# Mutating a minibinder against a DUF2487 protein

The target was a DUF2487 domain-containing protein from Bacillaceae.

Target sequence: MKWTAKDVDMYQQAKEYVDTALVPCVPIGITNMKAFAEMSEHTLFIANEVERQFKGRVMLFPPLTYFVQEQIQARVYEWINMLKQAGFQHICFLTSHADIADESFVYVPALPLEHADGAYKQKVMRQQVEQVMDALVAKWTLKN

Starting binder: MSRMARIALDHLREIAERRGVPFKPKEVVIELNSPFGPDYILVRVKLEDAELMVPIGDSLEDAEELKRVLESL

Predicted structure:
Amino acid sequence: MKWTAKDVDMYQQAKEYVDTALVPCVPIGITNMKAFAEMSEHTLFIANEVERQFKGRVMLFPPLTYFVQEQIQARVYEWINMLKQAGFQHICFLTSHADIADESFVYVPALPLEHADGAYKQKVMRQQVEQVMDALVAKWTLKN
Amino acid sequence: MSRMARIALDHLREIAERRGVPFKPKEVVIELNSPFGPDYILVRVKLEDAELMVPIGDSLEDAEELKRVLESL
Repeated sequence: MKWTAKDVDMYQQAKEYVDTALVPCVPIGITNMKAFAEMSEHTLFIANEVERQFKGRVMLFPPLTYFVQEQIQARVYEWINMLKQAGFQHICFLTSHADIADESFVYVPALPLEHADGAYKQKVMRQQVEQVMDALVAKWTLKN
Repeated sequence: MSRMARIALDHLREIAERRGVPFKPKEVVIELNSPFGPDYILVRVKLEDAELMVPIGDSLEDAEELKRVLESL
């Protein structure tokens, strides 16, 4: 499910089944803006494909957008707190910016693929979608 | 069993456990005209004391596999 009024109406009738929040984290840097835009495009592409694979269980939220100089940890904790209050049992932040040592984060680096063969690009993108899918499955199989 | 069918099966068991109902499927129906919209295939599972619904995306093959597994329990 995506962040649209129509999908939110369906979510409200199915809160017991839609138990996982997927939150893209997208950086803004005022130097090397192209590189940060490429990271954001990559993050959003992977997030959309993961939501498509897990339709009916995953809610894809609007991105947590930040300037790269920000300390986002307090914002992340507030997002987790609010999403748990809404009834989401599993919360996953997706980032291409940095490998954050937090179990709620999945790191999918934006690879320099601009000159790569199209078939190779598709293979790399599928592998990263599978990485995020495996991380979500691991969260679903862990009992707290 | 496919990954999606296993994920949906485990999710149904978890929901049944949370509701405090026995996970003993009596009737399983695939619904193509889902109330969640045209992009969702729905598997309805009738238990003794409850009915569960799980959306399983847009793969009829995955939905049929889940139905076969549930009917075999």

All structures and binding outcomes here were predicted by computer, and none was measured in an experiment.

Step 1. When E17K and Y40F were introduced into the starting binder, the first baseline, predicted binding held about steady. Binder position 17, in helix 1, made no lasting target contact before or after. At loop position 40, tyrosine had rested against the target's M1, M10 and K55, whereas phenylalanine met K55 and G56. The binder's R19 also gained a hydrogen bond to target Y17. Gains and losses may have cancelled, and neither mutation was kept.

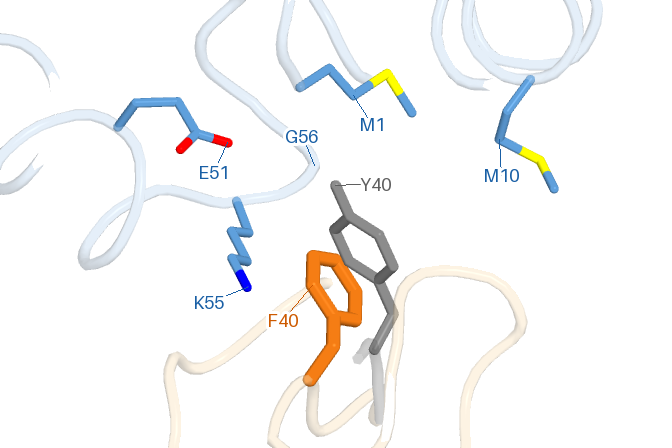
Y40F with target M1, M10, K55 and G56, showing the old side chain in gray, the new one in orange and target residues in blue. Here and below, any dashes link polar atoms that lie close in one sampled model; the description keeps to bonds found in a majority of the models.

Step 2. The effect of I15A on predicted binding, judged against the baseline, was a reduction. This helix 1 isoleucine had packed against the target's E16 and Y17, and with alanine the binder could not be placed reliably. A lone methyl group was probably too small to cover that stretch of target loop. Isoleucine stayed.

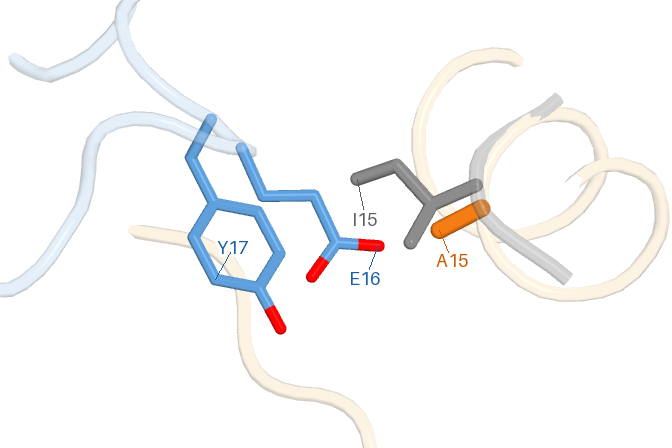
I15A beside target E16 and Y17.

Step 3. Against the baseline, the variant with H11Q and F36Y roughly tied on predicted affinity. In helix 1, glutamine preserved histidine's packing with target Y17 and R57 and its hydrogen bond to D19, adding hydrogen bonds to R57 and the Y17 backbone. The new loop tyrosine still touched target M10, reached D9 and Q13, and made a backbone hydrogen bond to K6. These extra contacts brought no clear benefit, and the pair was dropped.

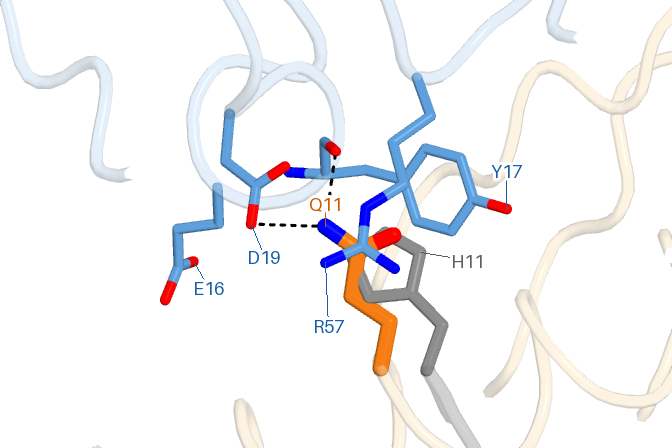
H11Q with target E16, Y17, D19 and R57.

Step 4. When R19T was introduced into the baseline, modelled binding declined. The helix 1 arginine had formed a salt bridge with target E16, while threonine found no stable partner. The binder's I15 lost its packing against E16 too. A short, neutral side chain apparently lacked the reach and charge to hold this acidic residue, so arginine remained.

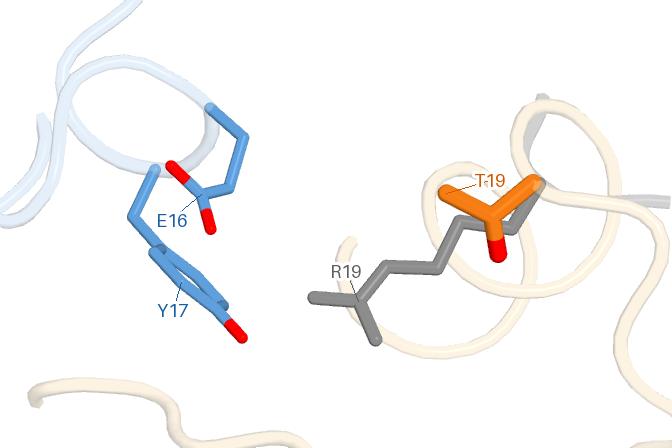
R19T near target E16 and Y17.

Step 5. The effect of I7Y was a reduction in predicted binding relative to the baseline. From helix 1, isoleucine had nestled against the target's F54, V137 and W140, a hydrophobic patch well suited to a branched, nonpolar side chain. The tyrosine variant had no dependable binding orientation, perhaps because the larger ring and its hydroxyl could not be accommodated. It was discarded.

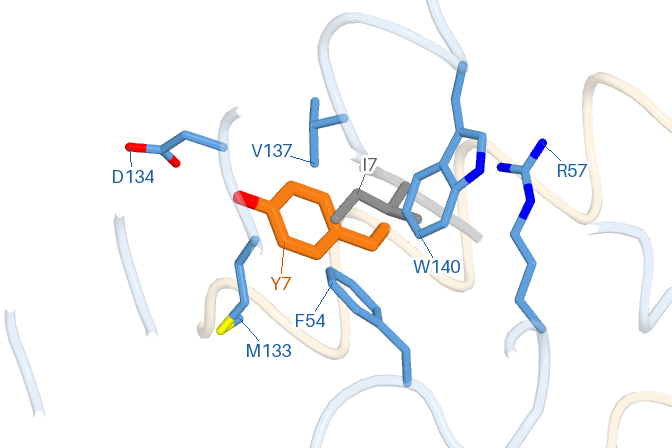
I7Y with target F54, V137 and W140.

Step 6. Against the baseline, the variant combining I7Y and R18Y lost heavily on predicted affinity. Both sites lay in helix 1, where I7 had met the hydrophobic patch and R18 had only grazed target E16 and Q89. Again the complex could not be modelled with confidence. Since I7Y alone had cost less, R18Y probably added to the damage, though its faint earlier contacts did not show why. Neither was kept.

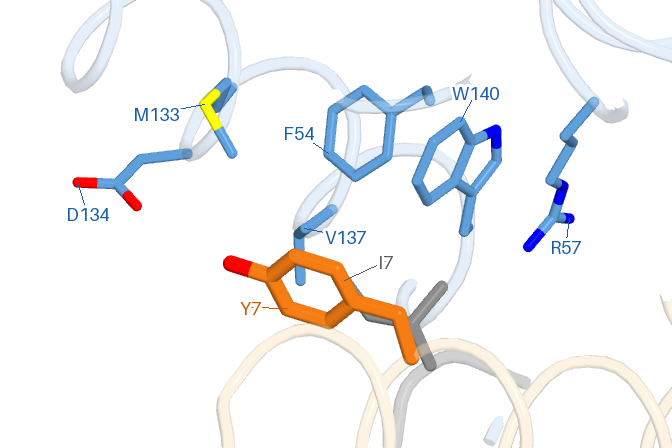
I7Y in the double mutant, with target F54, M133, V137 and W140.

Step 7. When R3E and P55K entered the baseline together, predicted binding fell sharply. R3, in helix 1, had formed salt bridges with target E130 and D134 and leaned on M133, while P55, in strand 3, had touched target G56. No trustworthy placement emerged for the variant. Glutamate may have been repelled by the acidic pair, and lysine by nearby target R52 and K55, but their effects could not be separated. The baseline stood.

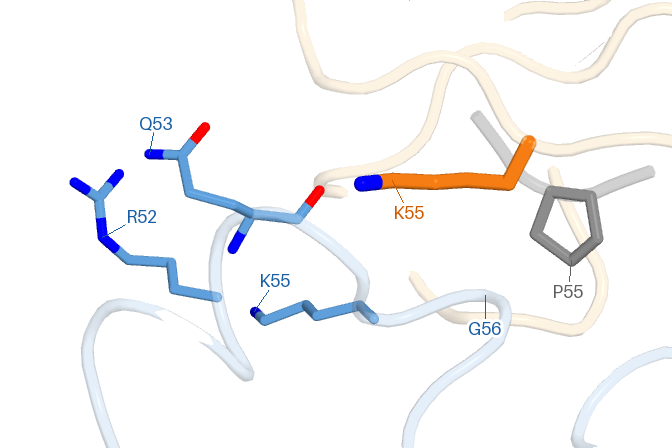
P55K with target R52, Q53, K55 and G56.

Step 8. The joint effect of I15V and P55V on predicted binding was an improvement over the baseline. V15 retained the packing against target E16 and Y17, and V55 extended proline's contact with target G56 to K55. Elsewhere, the binder's H11 gained a hydrogen bond to the backbone of target Y17, binder R19 also bonded to Y17, and binder F36 reached target M1. The compact valines may have let the surfaces settle together better, although neither was tested alone. This became the new baseline.

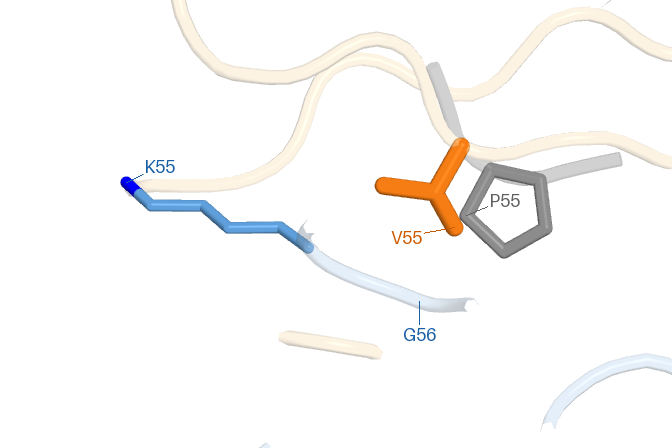
P55V beside target K55 and G56.

Step 9. Against the new baseline, the variant with F36P and D58N lost on computed affinity. Both mutations lay in binder loops. F36 had lain against target M1, M10 and A14, but proline held on to none of them. Position 58 went from no persistent contact to just brushing target R52. Removing an aromatic ring from a nonpolar surface seemed the likelier cause, though it was not isolated. Both were dropped.

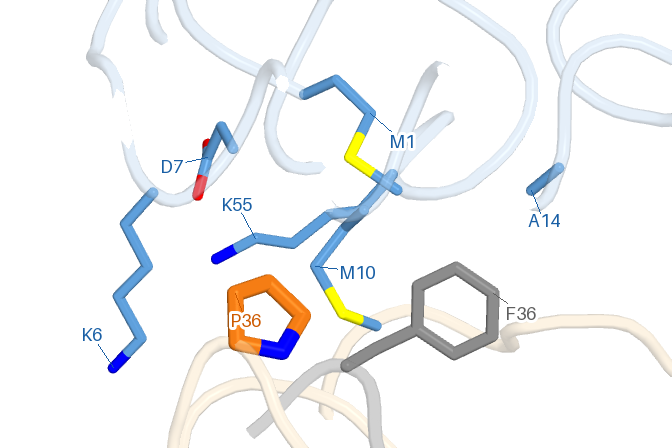
F36P with target M1, M10 and A14.

Step 10. When D39H and V55E were introduced, predicted binding declined from the baseline. Loop position 39 gave up a marginal contact with target K55, and glutamate on strand 3 kept target G56 but lost valine's packing against K55. The binder's R19 gained packing with target E16, and binder R18 settled against target D19, close to the similarly charged R57. Poorer contact with K55 may have contributed to the decline. Neither mutation was carried forward.

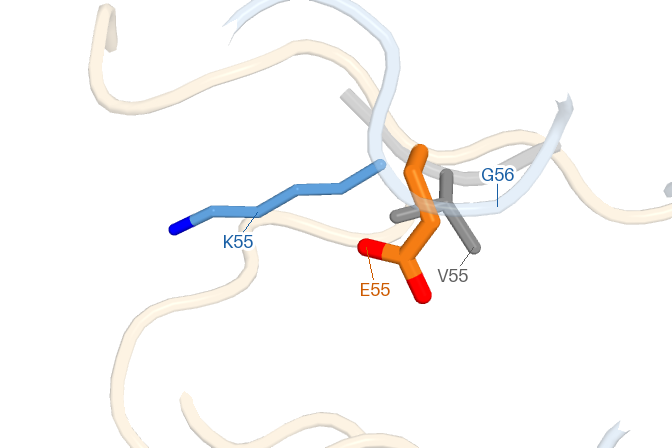
V55E next to target K55 and G56.

Step 11. The effect of P35M on modelled binding, judged against the baseline, was about neutral. This loop residue traded a glancing contact with target M10 for one with Q13, and the binder's neighboring F36 lost touch with target M1. Position 35 seemed too peripheral for a longer hydrophobic side chain to help, and proline stayed.

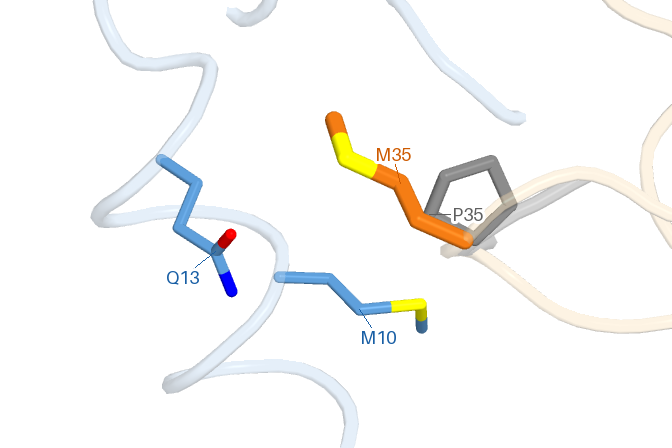
P35M near target M10 and Q13.

Step 12. Against the baseline, the Y40H variant won on predicted affinity. Histidine maintained this loop position's packing against target K55 and added a hydrogen bond to the backbone of R52. The binder's F36 now reached K55 as well, while binder R18 drew near the positive charge of target R57. The smaller ring plausibly put a nitrogen where the target backbone could use it, something phenylalanine could not offer in step 1. Y40H joined the baseline.

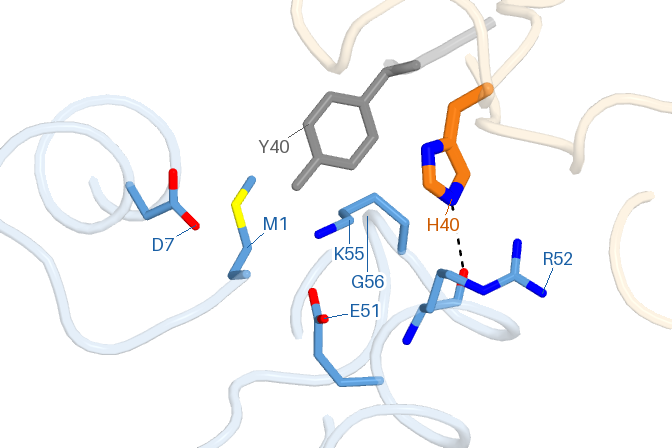
Y40H with target R52, K55 and G56.

Step 13. When R19H was introduced into this baseline, predicted binding dropped steeply. Arginine had packed against target E16, formed a salt bridge with it and hydrogen-bonded to Y17. Histidine managed only a hydrogen bond to E16, and the binder's adjacent R18 lost its salt bridge to target D19. As with threonine, a shorter and largely uncharged side chain seemed unable to secure this part of helix 1. R19 was retained.

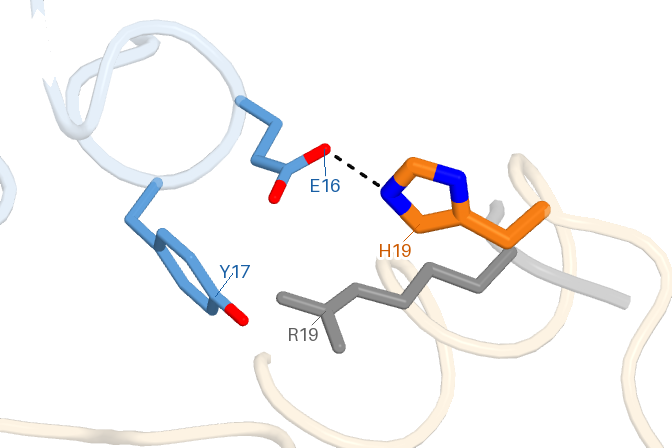
R19H beside target E16 and Y17.

Step 14. The combined effect of R18V and E51G was a large reduction in predicted binding from the baseline. R18 had hydrogen-bonded to the backbone of target E16 and formed a salt bridge with D19, whereas valine scarcely reached E16. Binder position 51, in strand 3, only skimmed target Y17 either way. The missing arginine contacts offered one explanation, but glycine might also have loosened the strand. The pair was discarded.

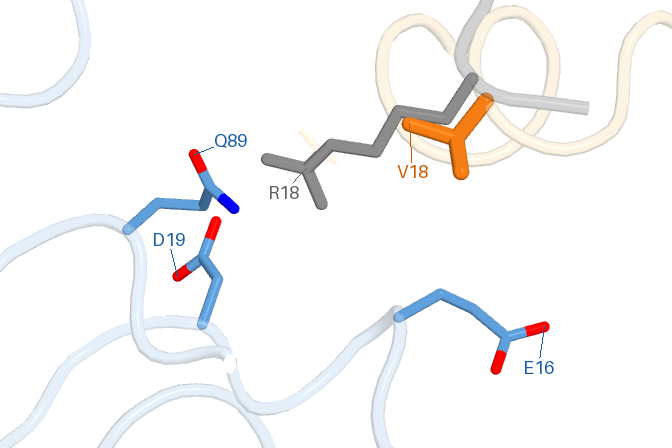
R18V with target E16, D19 and Q89.

Step 15. Against the baseline, the variant with D10N and P22E came out ahead on predicted affinity. Neither binder position 10 in helix 1 nor position 22 in a loop made sustained contact with the target, before or after, so the contacts did not explain the gain. An indirect effect on the binder's shape or charge distribution was possible. Both mutations entered the baseline.

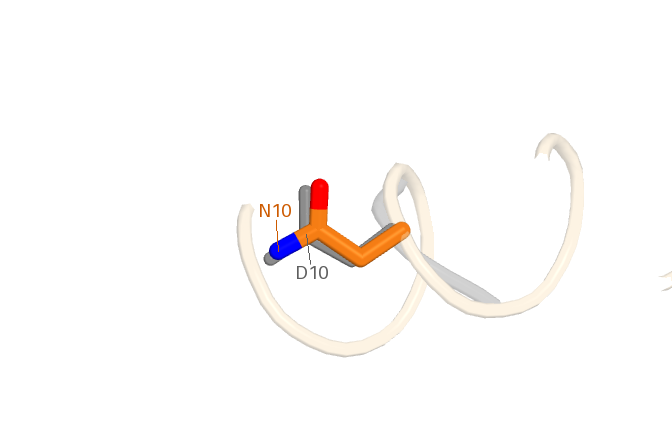
D10N, with no target residue close enough to be drawn.

Step 16. When R18Y and F36E were introduced, predicted binding fell far below the baseline. Tyrosine merely rested on target E16, giving up arginine's salt bridge to D19 and hydrogen bonds to Q89 and the E16 backbone. Glutamate lost the loop's packing against target M1, M10 and K55, and the binder's H40 lost its bond to target R52. New contacts, including a salt bridge from binder D58 to R52, evidently did not compensate. Either mutation could have been costly, and neither was kept.

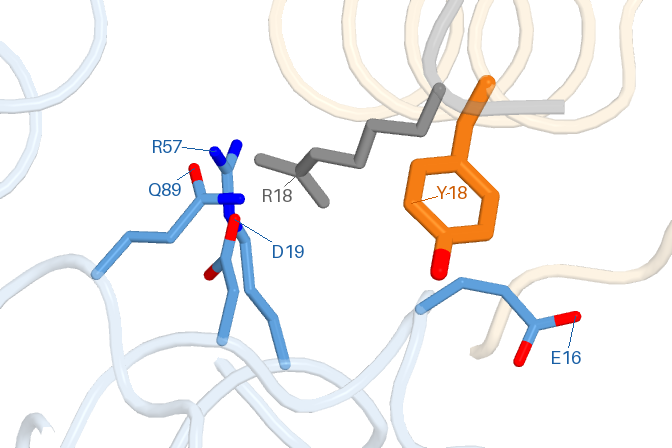
R18Y with target E16, D19, R57 and Q89.

Step 17. The effect of V15L on computed binding, judged against the baseline, was a reduction. Leucine still lay against target E16 and Y17, and binder F36 gained contact with target G56, but binder M53 in strand 3 lost its backbone hydrogen bond to Y17. Leucine branches farther from the backbone than valine or isoleucine, and that shape may have nudged Y17 out of position. Valine stayed.

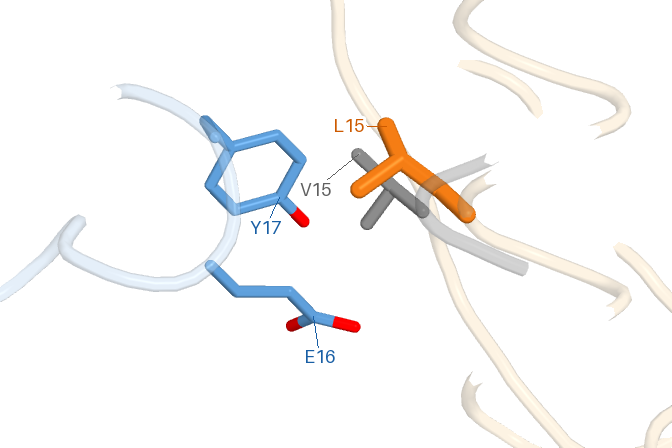
V15L beside target E16 and Y17.

The best design overall was the baseline from step 15, carrying D10N, I15V, P22E, Y40H and P55V. Its interface was modelled with confidence, and its predicted binding was far better than that of the starting binder.

Final binder: MSRMARIALNHLREVAERRGVEFKPKEVVIELNSPFGPDHILVRVKLEDAELMVVIGDSLEDAEELKRVLESL

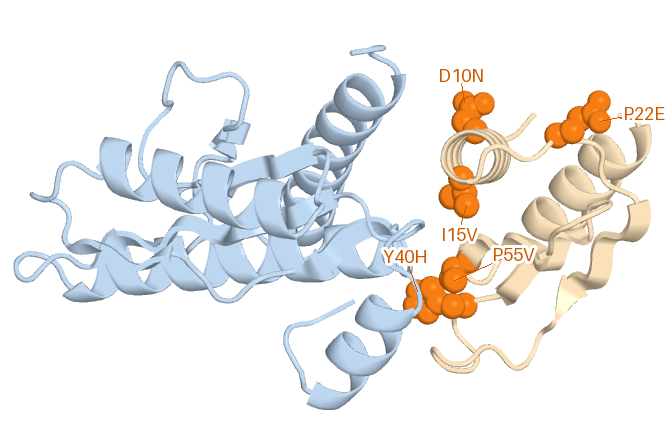
The final complex, with the target in pale blue, the binder in pale orange and side chains that differ from the start as orange spheres.

Against this target, the predictions favored a binder helix that paired compact hydrophobic residues with long, positive ones. Binder M4 and I7 covered target F54, with I7 extending to V137 and W140, while binder R3 met the target's acidic E130 and D134. Farther along, binder R18 and R19 formed salt bridges with target D19 and E16, respectively. Target Y17 was held by histidine at binder position 11, where glutamine also seemed tolerated, by a beta-branched valine or isoleucine at 15, and by the backbone of binder M53. Outside the helix, the favored design placed an aromatic ring at 36 against target M1 and M10, a hydrogen-bonding histidine at 40 by the backbone of target R52, and valine at 55 against target K55.

The predictions argued against tyrosine at binder position 7, alanine or leucine at 15, and shorter, neutral residues at 19. With less certainty, because those mutations came in pairs, they also discouraged replacing the binder's R3 or R18, removing the ring at 36, or putting a charge at 55.